The target is a 4Fe-4S ferredoxin-type domain-containing protein from Archaea.

Target sequence: MSFIQRGYLEEDELPPKPSEERLKKRNVAYIECPQEIPCSPCVESCKYDAIEMKNINDTPKVDYEKCTGCMRCIKVCPGLAIFMLRLRNGRGYVTIAYEFLPTPKKGDTVTLLNRRGEVVGEGVVTWVLPPERNEKTALVTVEVDPALIYEVRAIKVNV

Starting minibinder sequence: NKKLMNEYKKLREKYLKLPEFEAKEFYDMAMEVEEIYLKYGSKKDYEEAAEFILDMLEKDFKVPKEMQEYMEGVMRKAMEKAANQ

All structures and changes in binding described here were predicted computationally, and none was confirmed by measurement.

Y27W/E66P in the binder was expected to raise affinity for the target. In helix 2, Y27 had rested against target M71 and L129. The larger W27 kept L129, reached R72, K75 and W127, and formed a hydrogen bond to the target backbone at C70, as befits an indole, which combines a broad face with an NH donor. In helix 4, P66 retained the contact of E66 with target K47 and added Y48. Nearby, binder D28 settled against target W127 and binder M67 against R72, while binder K24 lost its hydrogen bond to T141. The credit could not be divided between the substitutions, and both entered the baseline, the best design so far.

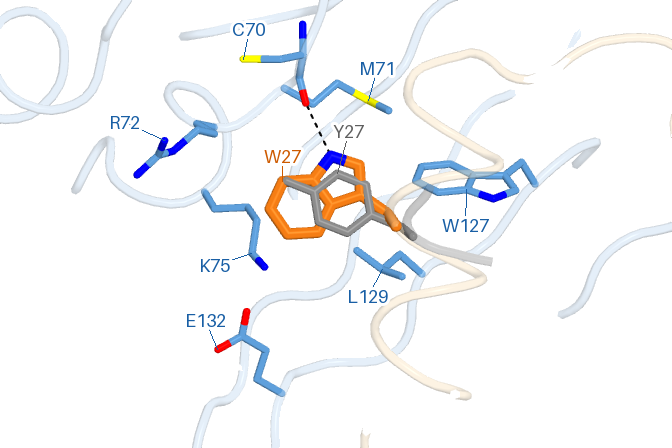
Y27W amid target C70, M71, R72, K75, W127 and L129, with the old side chain in gray, the new one in orange and target residues in blue. Each close-up shows one of several predicted models, with close polar atoms joined by dashes; a bond that most other predictions lack is treated as absent in the text.

The E20P/M67W mutant looked, in the predictions, like a large step backward. Binder E20, in a loop, had formed a salt bridge with target R88, and M67 had lain against target C70 and R72. Proline removed the charge and tryptophan may have crowded the helix 4 contact, but the design could not be placed reliably on the target, and neither substitution could be singled out. Both were dropped.

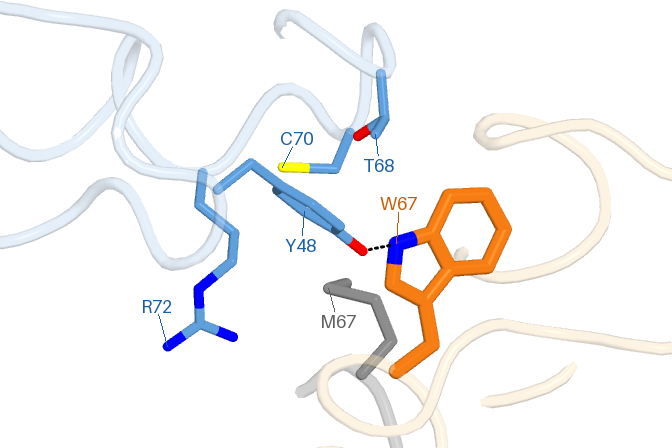
M67W with target Y48, T68, C70 and R72.

Against the target, the M67G variant was predicted to perform far worse than the baseline. Again no dependable complex emerged. Glycine leaves no side chain to meet target C70 and R72 and also tends to destabilize helices, so either effect might have been responsible. M67 stayed.

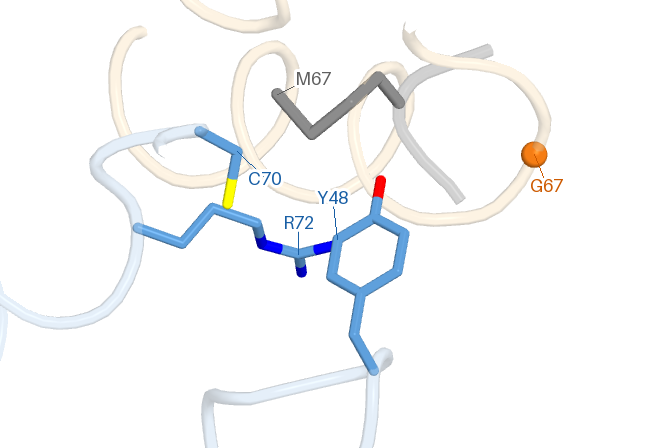
M67G, laid onto the earlier design's pose, near target Y48, C70 and R72.

With K24F, the modelled interaction with the target was disfavoured. The lysine in helix 2 had lain against target W127 and T141. Phenylalanine kept these and also reached N27 and M71, but binder D28 no longer packed against W127. The ring may have disturbed its neighbour, and the wider contact did not earn it a place in the baseline.

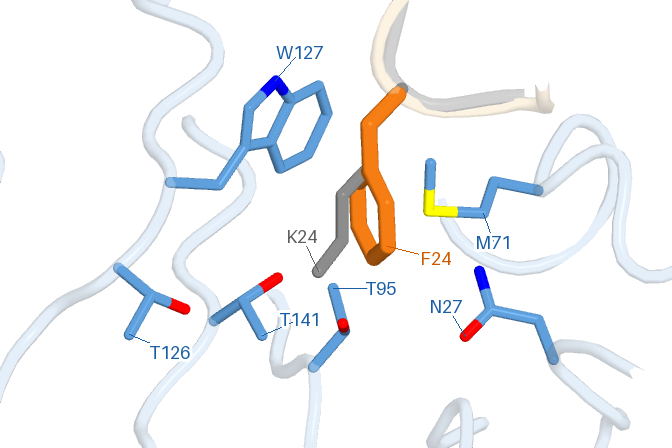
K24F with target N27, M71, W127 and T141.

Y8L left predicted target binding essentially preserved. Neither tyrosine nor leucine at this helix 1 position made lasting contact with the target, which probably explained the indifference. The baseline kept Y8.

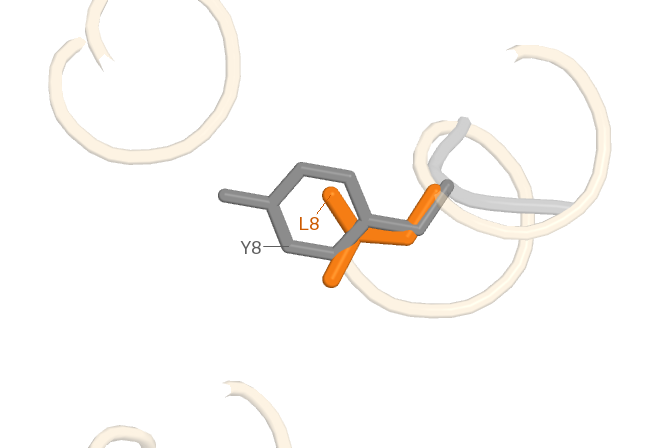
Y8L, with no target residue close enough to be drawn.

K24E was expected to raise affinity for the target. Glutamate gave up target T141, stayed against W127, and added contact with M71 and a hydrogen bond to N27. The preceding binder residues also adjusted: A23 met target M71, E20 gained a salt bridge with R86, and E22 exchanged R86 for R26. With several target arginines in the vicinity, a hydrogen-bond acceptor bearing negative charge plausibly fitted better than lysine or phenylalanine. E24 joined the baseline.

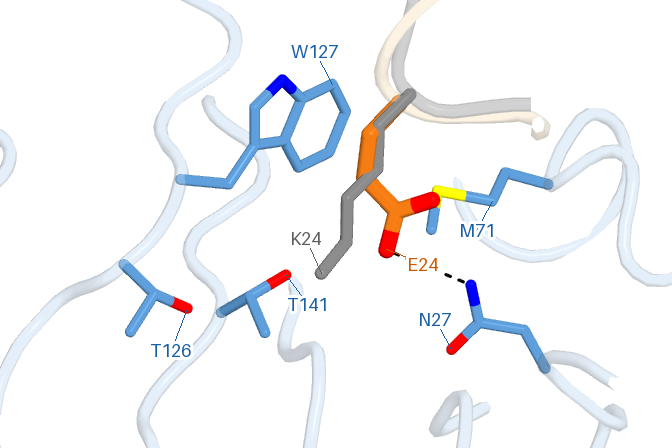
K24E with target N27, M71, W127 and T141.

Judged by the predictions, the E22P/P64V mutant was a major setback. Both positions lay in binder loops, where E22 had paired with target R26 and P64 had rested on Y48. The design lacked a credible binding mode. Loss of the salt bridge or the altered backbone preferences of either loop could have contributed, and neither substitution was kept.

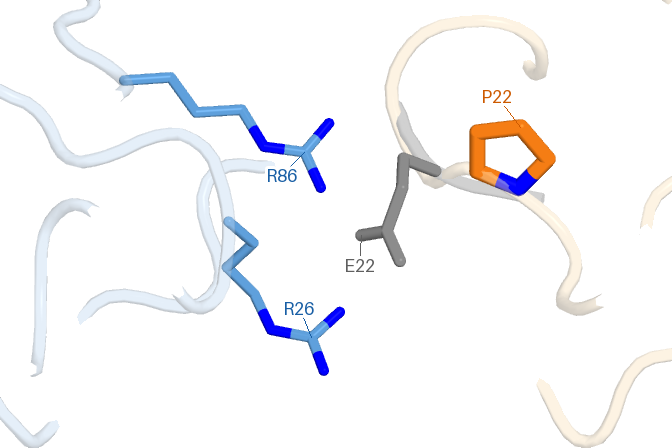
E22P, laid onto the earlier design's pose, near target R26 and R86.

The E24K/Y70R variant was computed to perform far worse than the baseline. Its position on the target was uncertain. Restoring lysine undid the glutamate that had bonded to target N27, while in helix 4 arginine replaced a tyrosine that only grazed target R72. Both added positive charge facing a basic surface, suggesting repulsion, although their separate effects were unresolved. The baseline was unchanged.

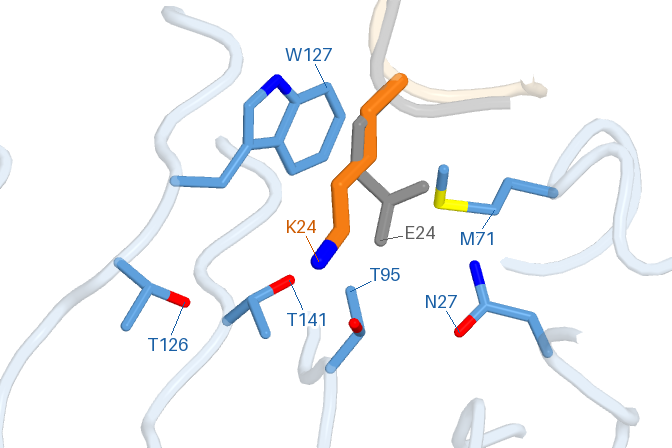
E24K with target N27, M71, W127 and T141.

With E24R, the predicted interaction was disfavoured. Arginine still lay against target W127 but lost M71 and the hydrogen bond to N27. Binder E20 also let go of R86, and E22 swung from R26 back to R86. This largely reversed the rearrangement seen with K24E and supported a preference for an acid at position 24. E24 remained.

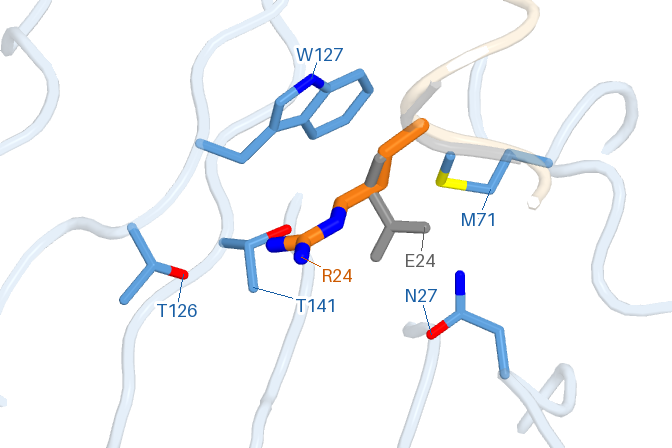
E24R with target N27, M71 and W127.

For E20D, computed target binding was about the same. The shorter aspartate kept the salt bridge to target R88 but lost the packing against it and the bridge to R86. Binder E22 took over R86 at the expense of R26. The acidic loop seemed able to redistribute its partners at little cost, and the baseline retained E20.

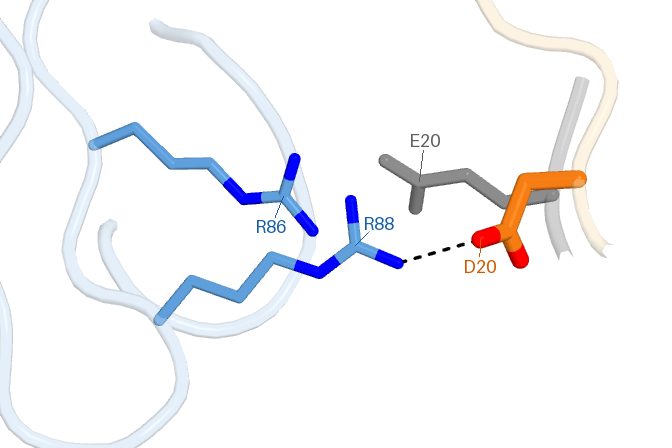
E20D with target R86 and R88.

P66Q was expected to lower affinity for the target. Glutamine touched target K47 but not Y48, much as the original glutamate had. Proline rings pack well against aromatic side chains and suit the first turn of a helix, and either property might have accounted for the advantage. P66 was kept.

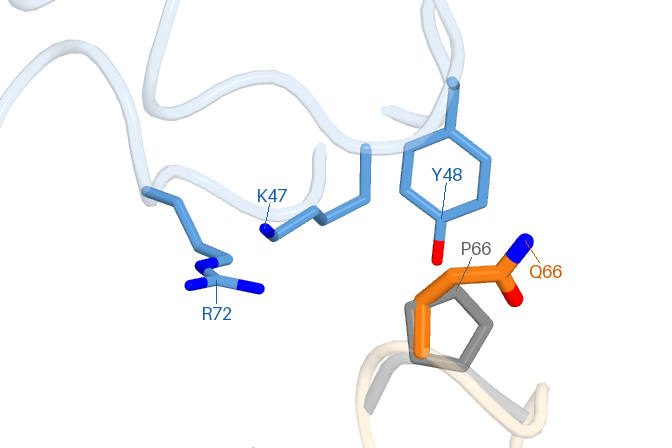
P66Q with target K47, Y48 and R72.

In the models, the D28A mutant looked like a severe loss. The helix 2 aspartate had both packed against target W127 and hydrogen-bonded to it, whereas alanine merely brushed L129. A new backbone hydrogen bond between binder E24 and W127 evidently did not compensate. D28 thus appeared to be a polar anchor on this target strand, and it stayed.

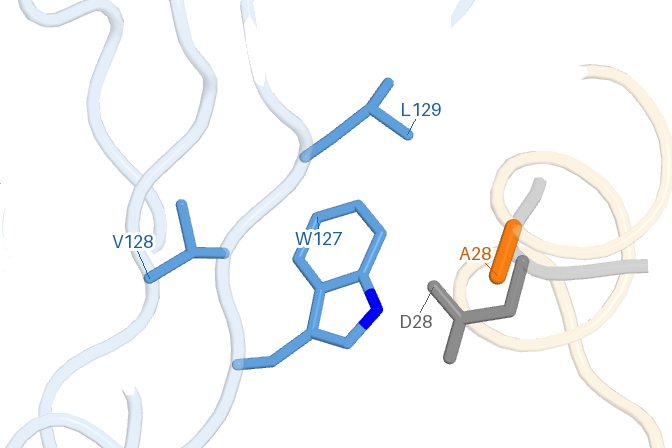
D28A with target W127, V128 and L129.

Against the target, the M67Q variant was predicted to outperform the baseline. Glutamine kept the contact with target C70 and lost that with R72, so the contacts did not explain the gain. Taken with the glycine result, it suggested that the position benefited from a helix-compatible side chain, which did not have to be hydrophobic. Q67 was carried forward.

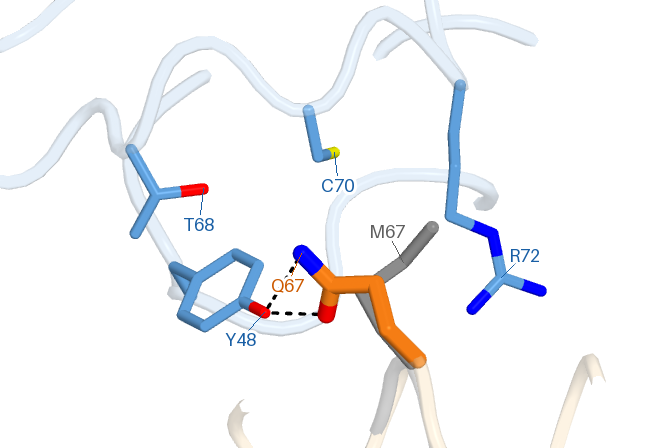
M67Q with target Y48, C70 and R72.

With P64D, the modelled interaction was largely unaffected. Aspartate stayed against target Y48 and added a hydrogen bond to it, while binder E22 lost its packing against R26. The new bond may only have repaid the cost of desolvating a charge or loosening the loop. The baseline kept P64.

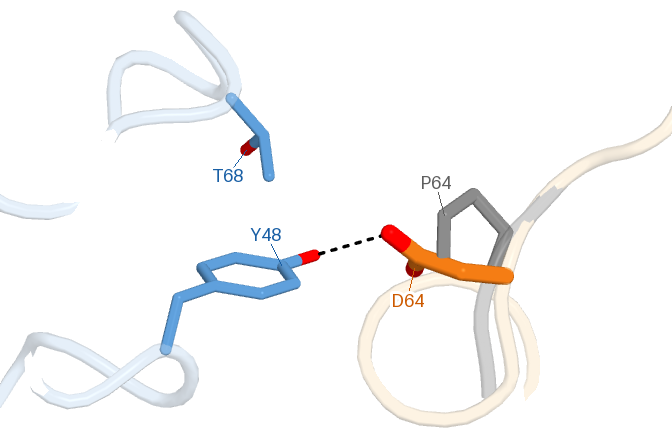
P64D with target Y48 and T68.

E20D, now on the baseline containing Q67, again left predicted binding about the same. As before, aspartate held target R88 but not R86, and binder E22 moved from R26 to R86. Retaining the charge seemed to matter more than the exact pairing, and the substitution was not adopted.

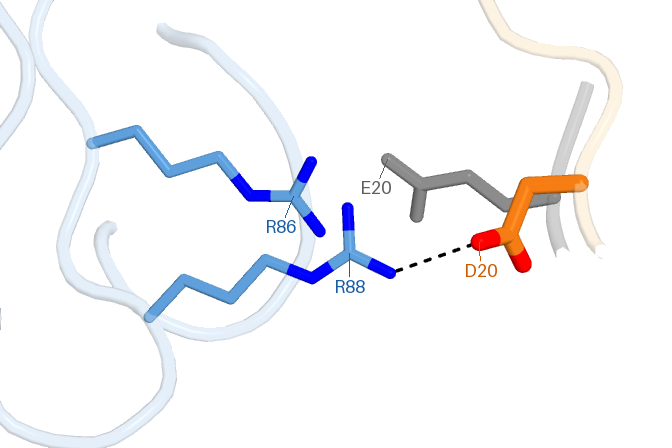
E20D with target R86 and R88.

The best design overall was K24E/Y27W/E66P/M67Q, which had a confidently modelled interface and was predicted to bind far better than the starting design.

Final sequence: NKKLMNEYKKLREKYLKLPEFEAEEFWDMAMEVEEIYLKYGSKKDYEEAAEFILDMLEKDFKVPKPQQEYMEGVMRKAMEKAANQ

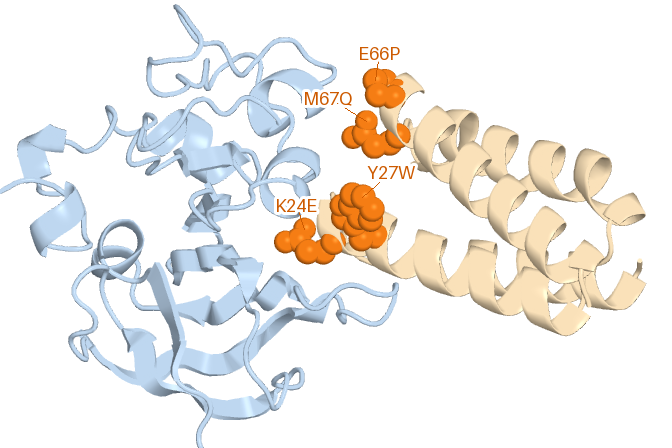
The whole final complex, with the target in pale blue, the binder in pale orange and the side chains that differ from the start as orange spheres.

The predictions favoured an interface centred on binder helix 2. There, D28 bonded to target W127, and an acid at position 24 bonded to N27. Tryptophan at 27, although never tested alone, spanned target R72, K75, W127 and L129 and bonded to the C70 backbone, while binder A23 covered C70 and M71, and M31 covered L129 and P130. Acids at binder positions 20 and 22 met target R26, R86 and R88, with either glutamate or aspartate serving at 20. In helix 4, the models preferred proline at 66 against target K47 and Y48, and glutamine at 67 against C70. Position 64 accepted proline or aspartate beside target Y48.

The predictions argued against basic residues or phenylalanine at 24, alanine at 28, glutamine at 66 and glycine at 67. Prolines at 20 or 22, valine at 64, tryptophan at 67 and arginine at 70 also warranted caution, though each fared badly only in combination with another substitution.